A phenylalanine on a target loop, with four binder side chains gathered around its ring, is the most distinctive residue of this site. The target is an Smr domain-containing protein from Bacillota, and the binder is an 80-residue minibinder. All the structures and binding effects described here come from a prediction model, not from experiments at the bench.

Target sequence: MVAAVNLEAGMPTVEIALRRLELGLSDARMRHAAAVRLIHGYGSSGRGGAIHDGVHSHLARMKSQGKIREFVPGEEFSPFSQQARNALALCPELSRDRDFARENRGVTLVVL

Starting binder: NLTPAEQELYERLKREFRPELRRKVDAAIEREKRKRIARGGATPESLAQMAREAYEFMLGIIAADEKNIKREILEERRRQ

The predicted pose of the binder on its target:
């Protein structure tokens, strides 16, 4: 199962978005989801871009700590990205995600 | 051992997935070709190799998907 978590509702600060990320991942683990689709947006506003960047930095730290197995920026969610290849090997149902091969900068996939 | 109804569902899900995946991979290959040509240094041979590798990866996705659908169907049966 791939769960969805909306990080951008209400135009939050990066700090609030990251808190939503942590709670969303915790909830997804409790429900035994294999992966999570994070919806964080990406736009011309500094807030949208800041959330995108903050989410990726935070996920990189979580992966290095072993808290997640992999993450894939939506813009890298394609056959040409090693992160995407790793994620699909771990979680094949991600190939059915609507954002596969679309290079959508507003989402990020996380393999728990 | 899937039931006849489960076998129909399995075959339908496989049938629906492959053309959709192929379209996405073809589009991704075309976008990647344009990027590499724009960066310079791309040769017909390097572009063909890139496409072959993407299709090989696609075949792996298809094989994994078939196993995953079957697993999901059996897990759903167990929950009922």
């Amino acid at each position: 199962m791939v769960a969805a978590v909306n990080l951008e509702a209400g135009m939050p600060t990066v700090e609030i978005a990251l808190r939503r990320l942590e709670l969303g991942l915790s909830d997804a683990r409790m429900r035994h989801a294999a992966a999570v689709r994070l919806i964080h947006g990406y736009g011309s506003s500094g807030r949208g871009g800041a959330i995108h960047d903050g989410v990726h930095s935070h996920l990189a730290r979580m992966k290095s700590q072993g808290k997640i197995r992999e993450f894939v920026p939506g813009e890298e969610f394609s056959p040409f990205s090693q992160q995407a290849r790793n994620a699909l090997a771990l979680c094949p149902e991600l190939s059915r995600d609507r954002d596969f091969a679309r290079e959508n900068r507003g989402v990020t996939l996380v393999v728990l | 051992n899937l039931t006849p109804a489960e076998q129909e569902l399995y075959e339908r899900l496989k049938r629906e997935f492959r053309p959709e995946l192929r379209r996405k991979v073809d589009a991704a290959i075309e976008r990647e070709k344009r990027k590499r040509i724009a960066r310079g240094g791309a040769t017909p041979e390097s572009l063909a190799q890139m496409a072959r590798e993407a299709y090989e990866f696609m075949l792996g996705i298809i094989a994994a998907d078939e196993k995953n659908i079957k697993r999901e169907i059996l897990e759903e049966r167990r929950r009922q």

Two binder helices form the interface. The binder's Ile29, Glu32, Met50 and Ala54 surround that ring, target Phe80, while its Leu21, Lys24 and Ile61 lie against a second one, target Phe100. Binder Phe57 rests on the target's Pro79, Arg85 and Leu88. Salt bridges run from binder Arg31 and Lys35 to target Glu103, from binder Asp65 to target Arg96, and from binder Arg71 to target Glu93. Each round is built on the current lead and judged against it, beginning with this design.

Round 1 swaps Lys24 to Trp, Glu32 to Phe and Ala64 to Trp, and predicted affinity falls sharply. In the lead, Lys24 hydrogen-bonds to the backbone of target Asp97 and leans on Phe100, Glu32 lies on target Phe80, and Ala64 meets target Pro92. The variant cannot be placed reliably, so its contacts are unknown. Three bulky rings may overcrowd the interface, but no single swap can be blamed.

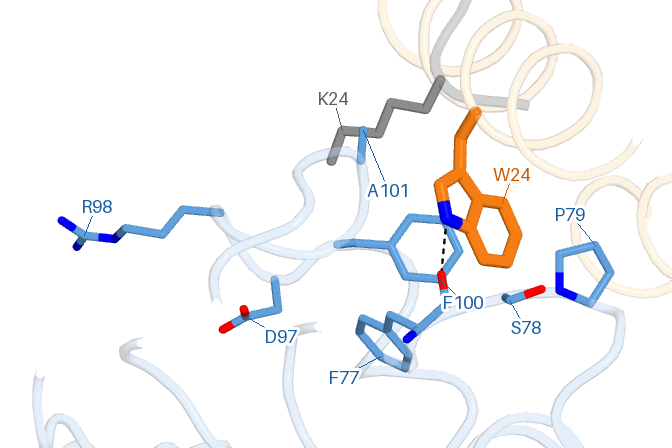
Lys24 to Trp near target Asp97 and Phe100, with the old side chain gray, the new one orange and target residues blue. In every panel, a dashed line is a polar contact in that particular model; some don't hold up in repeat predictions, and the text doesn't count them.

Round 2 tries Glu72 to Leu, which leaves predicted binding about the same. Glu72 sits near another negative charge, target Glu93, while leucine finds no lasting contact. Removing that possible repulsion seems to be worth little, and the swap is not kept.

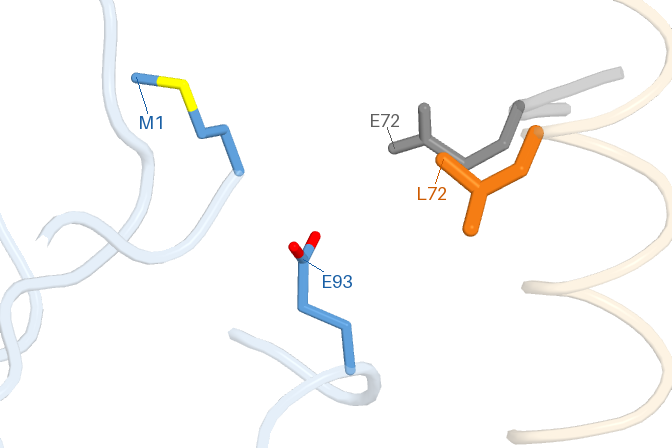
Glu72 to Leu, with target Met1 and Glu93.

In round 3, Asp65 to Ser gives a poorer predicted binder. The salt bridge to target Arg96 is replaced by a hydrogen bond to target Ser95, and binder Leu13 loses its backbone hydrogen bond to Arg96. The binder's Asn68 and Glu72 pick up that arginine, but the rearranged polar contacts apparently do not make up the loss.

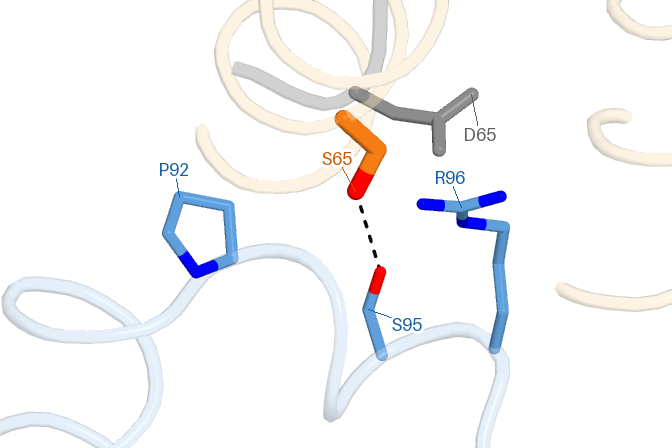
Asp65 to Ser beside target Pro92, Ser95 and Arg96.

Round 4 swaps Val25 to Phe and comes out ahead in the prediction. Valine, on the first helix, only grazes target Pro79, whereas phenylalanine reaches both Pro79 and Phe100. Binder Ala28 also settles against Pro79, though Ala64 leaves target Pro92. Aromatic rings pair well with proline and with each other, so the gain plausibly comes from burying more of this nonpolar patch. This variant becomes the current lead.

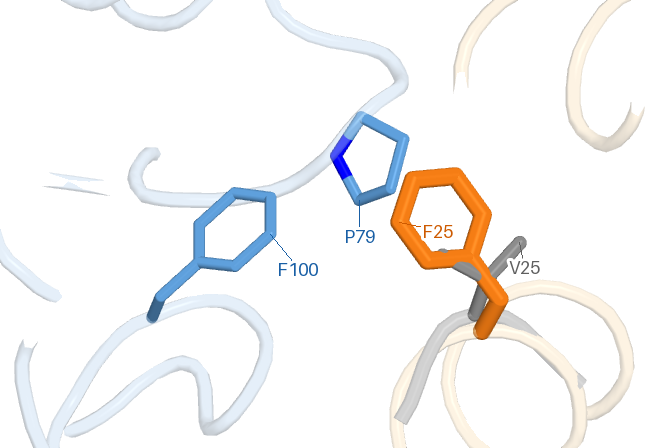
Val25 to Phe, with target Pro79 and Phe100.

Round 5 combines Phe17 to Ala, Arg31 to Glu and Glu53 to Tyr, and is predicted to bind more weakly. Alanine gives up most of the ring's contact with target Ser95 and Arg96. Glu31 loses both the hydrogen bond to the backbone of target Ala101 and the salt bridge to Glu103, whose charge it now shares. Position 53 goes from brushing target Arg85 to no stable contact. Either of the first two swaps could account for the drop.

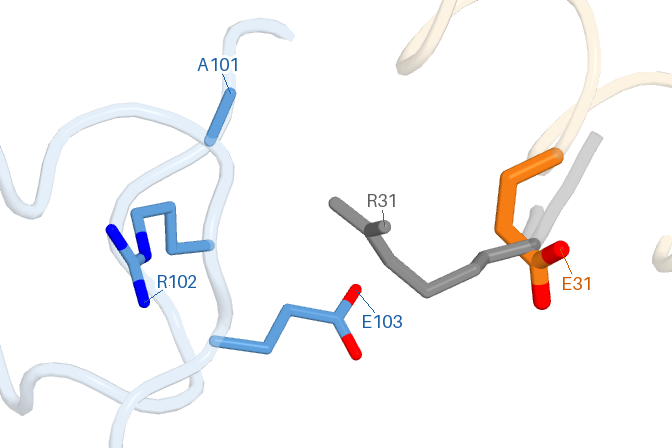
Arg31 to Glu alongside target Ala101, Arg102 and Glu103.

Phe57 to Thr, in round 6, is predicted to diminish binding. The ring on the second helix spans target Pro79, Arg85 and Leu88, but threonine hardly reaches Arg85. Binder Ile61 makes contact with Leu88, which seems too little to replace a broad aromatic face.

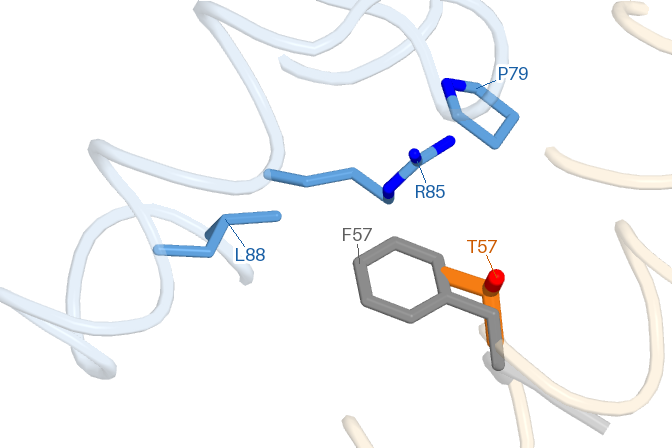
Phe57 to Thr, with target Pro79, Arg85 and Leu88.

Round 7 tests Glu72 to His, and the prediction is level with the current lead. The glutamate has no settled partner in this lead, and histidine merely skims target Met1 and Glu93, as one might expect at the rim of an interface.

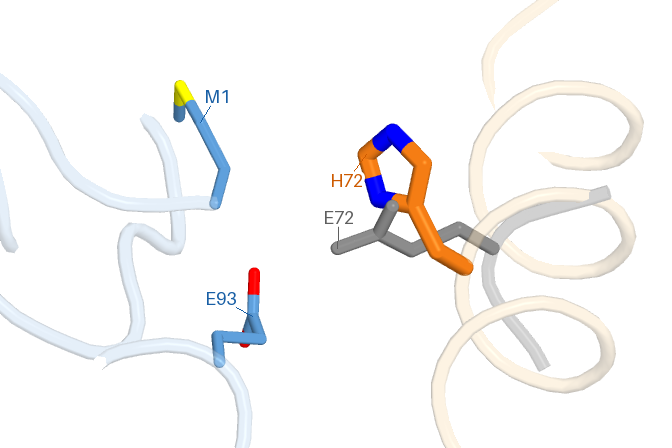
Glu72 to His near target Met1 and Glu93, with the old binder overlaid on the new pose.

With Ile69 to Val in round 8, predicted affinity holds steady. Both side chains make only glancing contact with target Arg96, so the missing methyl group probably buries little. The lead keeps Ile69.

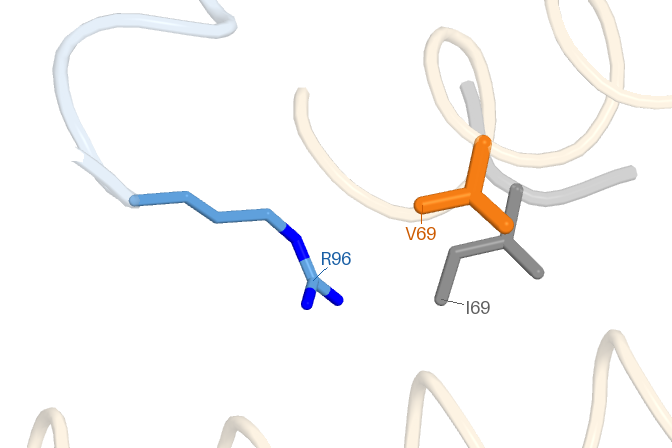
Ile69 to Val next to target Arg96.

Round 9 swaps Phe57 to Val and comes out behind in the prediction. Valine still touches target Arg85 but loses Pro79 and Leu88. Taken with threonine, which has a similar shape, this suggests that being nonpolar is not enough here and the side chain also needs reach.

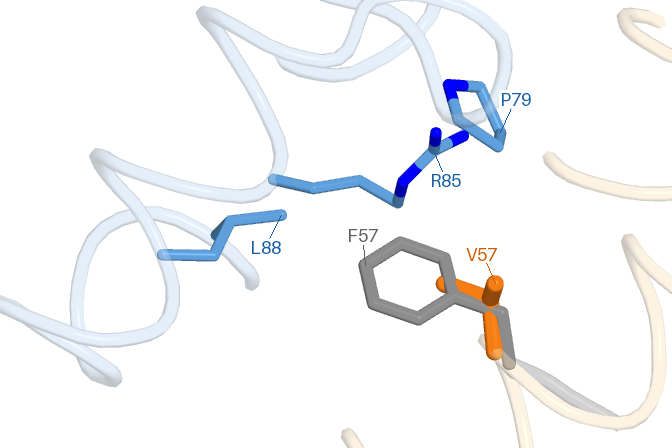
Phe57 to Val among target Pro79, Arg85 and Leu88.

Round 10 brings together Leu13 to Glu, Phe17 to Leu and Phe57 to Leu, making a much poorer predicted binder. Position 13 loses its light touch on target Arg96. Each new leucine covers only part of the old ring's footprint: Leu17 keeps target Arg96 without Ser95, and Leu57 keeps target Pro79 and Arg85 without Leu88. Binder Arg31 also loses its salt bridge, and Ile61 shifts from target Phe100 to Leu88 and Ser95. Several small losses may be adding up.

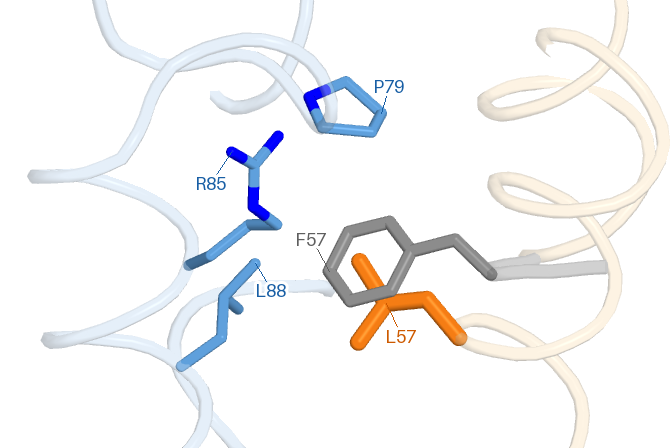
Phe57 to Leu, with target Pro79, Arg85 and Leu88.

In round 11, Glu32 to Gln makes no real difference to predicted binding. Glutamine lies against target Phe80 just as glutamate does, which suggests that the contact depends on the side chain's shape more than its charge.

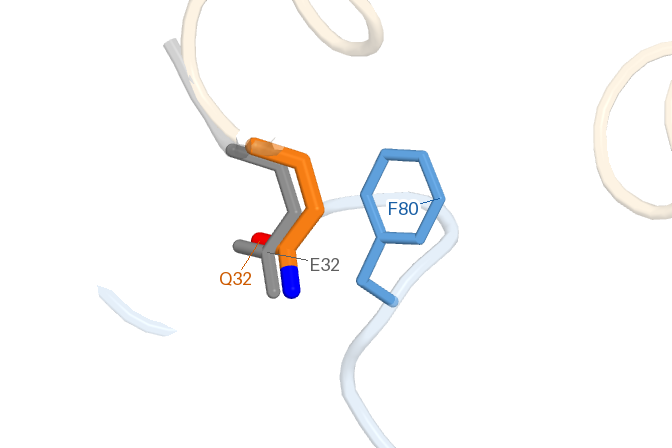
Glu32 to Gln beside target Phe80.

Round 12 swaps Phe57 to Tyr, and the variant is predicted to bind more tightly. Tyrosine keeps a ring against target Pro79 and Arg85, though the Leu88 contact lapses, and binder Asp65 now also nestles against target Arg96. A hydroxyl may suit the polar surroundings of Arg85, but no new hydrogen bond appears, so the contacts do not fully explain the gain. Tyr57 joins Phe25 in the current lead.

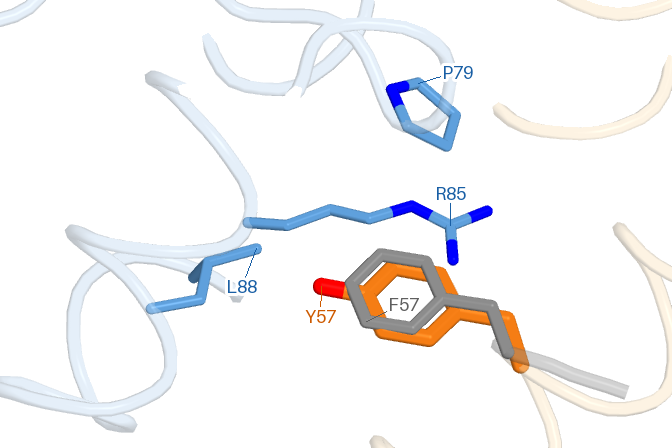
Phe57 to Tyr, with target Pro79, Arg85 and Leu88.

Round 13 repeats Glu32 to Gln on the new lead, and predicted affinity is again essentially unchanged. Either residue covers target Phe80, and the glutamate stays.

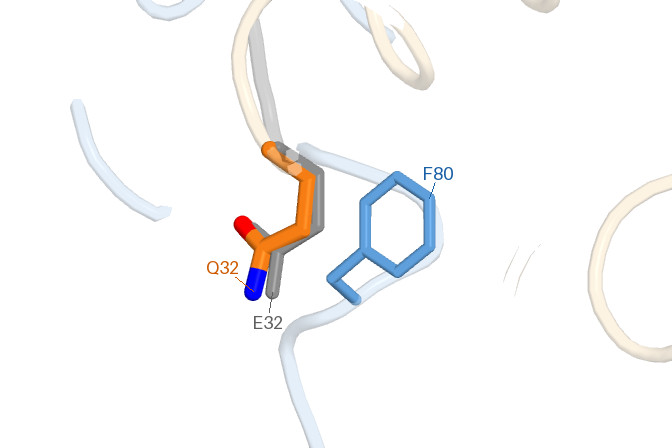
Glu32 to Gln, shown with target Phe80.

Lys35 to Arg, in round 14, ties with the lead in the prediction. Both form a salt bridge with target Glu103, so a positive charge on a long side chain appears to serve in either form. Lys35 is retained.

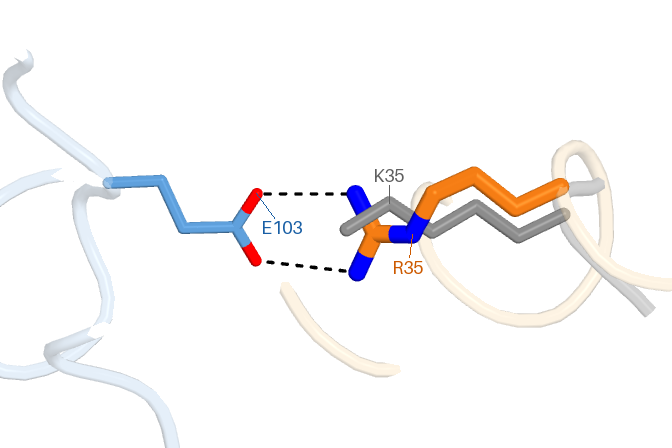
Lys35 to Arg near target Glu103.

Round 15 makes three swaps, Ile61 to Val, Ala63 to Arg and Glu72 to His, and predicted affinity falls a long way. The shorter Val61 lets go of target Phe100 and only brushes Ser95. Position 63 has no stable target contact before or after, and His72 has none in place of the like-charge pairing with target Glu93. Binder Ala64 regains target Pro92, but Phe17 slips off target Ser95 and Leu13 loses its hydrogen bond. Thinner packing is a possible cause, though no swap is isolated.

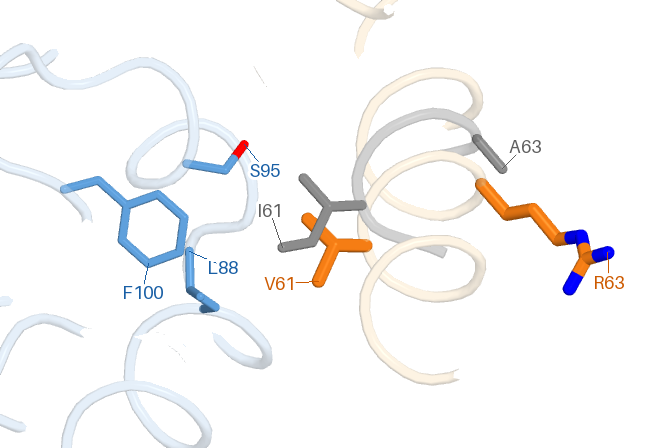
Ile61 to Val and Ala63 to Arg, with target Leu88, Ser95 and Phe100.

Round 16 takes Glu72 to His alone, and predicted binding stays about where it was. The like charge near target Glu93 disappears, with no new contact to replace it. That points to the other two swaps, or to the combination, as the source of the drop in round 15.

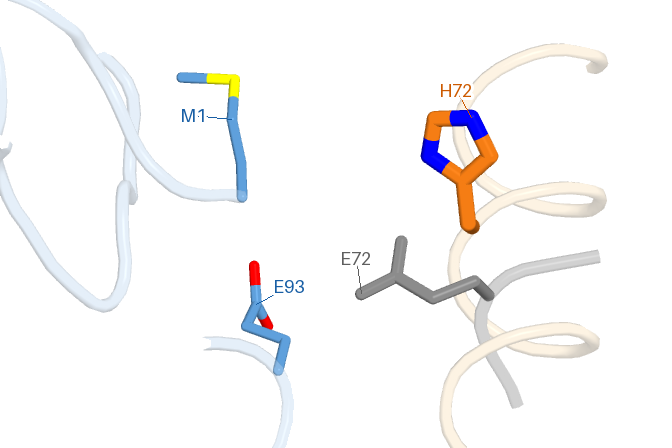
Glu72 to His, with target Met1 and Glu93.

Round 17 tries Phe17 to His, Lys35 to Arg and Tyr57 to Phe, and comes out far behind in the prediction. Histidine loses target Ser95 and scarcely meets Arg96, while Arg35 preserves the bridge to target Glu103. Phe57 contacts target Arg85 and Leu88 but not Pro79, and binder Ile61 leaves target Phe100. Since Arg35 alone is neutral, the likelier causes are the loss of the tyrosine and the more polar residue at 17.

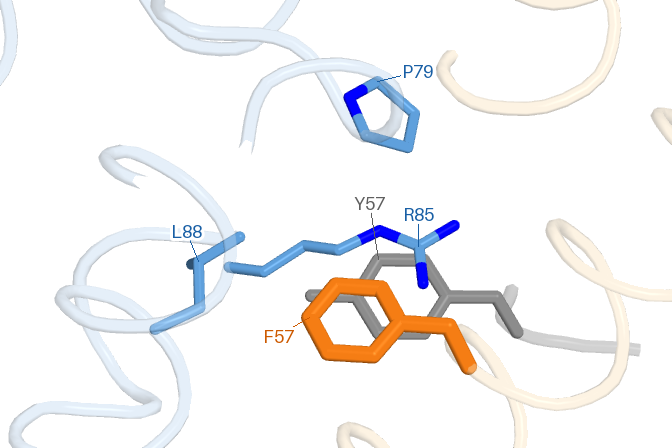
Tyr57 to Phe beside target Pro79, Arg85 and Leu88.

In round 18, Phe17 to Ile, Ile61 to Val and Asp65 to Val together are predicted to boost binding. Ile17 retains just a faint contact with target Arg96, and Val61 trades target Phe100 for a light touch on Ser95. Val65 abandons the Arg96 salt bridge and sits on target Pro92, a good nonpolar match. Meanwhile, binder Glu20 takes over the bridge to Arg96, Leu21 moves from target Phe100 to Ser95, and Lys24 hydrogen-bonds to the Ser95 backbone.

This reorganization may explain why losing Asp65 is tolerated here and not in round 3, but the credit belongs to the set. All three swaps pass into the current lead.

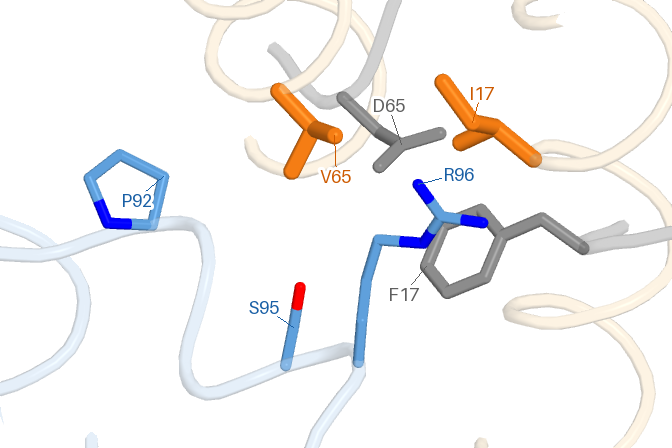
Asp65 to Val and Phe17 to Ile, with target Pro92, Ser95 and Arg96.

Round 19 swaps Ala54 to Met, Ile62 to Tyr and Glu72 to His, and is predicted to bind far more weakly. In the lead, Ala54 sits directly against target Phe80, while the other two positions have no consistent target contact. No dependable pose emerges for the variant. Methionine may be too large for the space beside Phe80, although tyrosine could also disturb the binder's own fold.

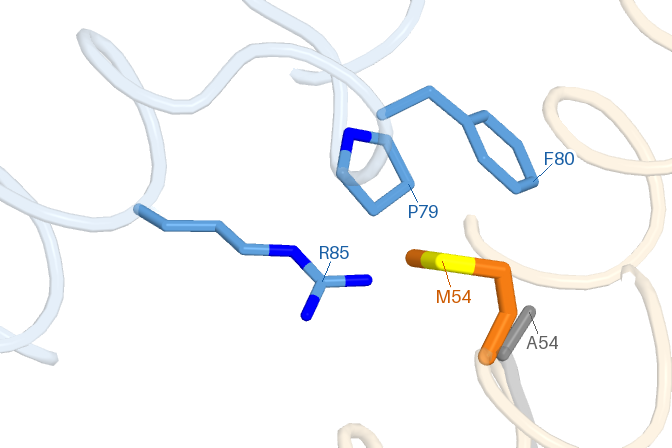
Ala54 to Met near target Pro79, Phe80 and Arg85, with the variant overlaid on the earlier design's pose.

The best design overall is the one from round 18, carrying Phe17 to Ile, Val25 to Phe, Phe57 to Tyr, Ile61 to Val and Asp65 to Val. It is a far better predicted binder than the starting design, and its interface is modelled with confidence.

Final binder: NLTPAEQELYERLKREIRPELRRKFDAAIEREKRKRIARGGATPESLAQMAREAYEYMLGVIAAVEKNIKREILEERRRQ

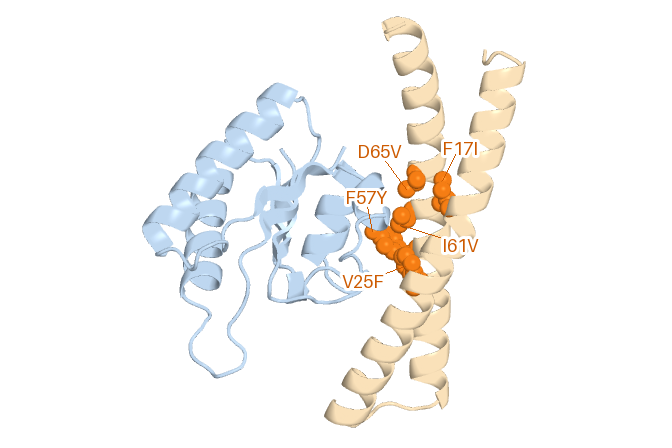
The whole final complex, with the target pale blue, the binder pale orange and the side chains that differ from the start as orange spheres.

What the predictions favor most clearly is a pair of aromatic side chains around target Pro79: Phe at binder position 25, which also reaches target Phe100, and Tyr at 57, which also covers target Arg85 and Leu88. Each is supported by a single swap. Target Phe80 stays enclosed by the binder's Ile29, Met50, a small Ala54 and either Glu or Gln at 32.

Around this core, the favored design offers positive side chains at 31 and 35 to target Glu103, Lys24 to the target backbone from Ser95 to Asp97, and Glu20 to target Arg96. Val65 on target Pro92 is supported only together with Ile17 and Val61, and the single swaps at 69 and 72 hardly matter. The things to avoid are short side chains at 57 and a lone swap to serine at 65. Combined swaps add more tentative warnings against reversing the charge at 31 and against adding bulk at 24, 32, 54 or 64, where the binder already meets the target.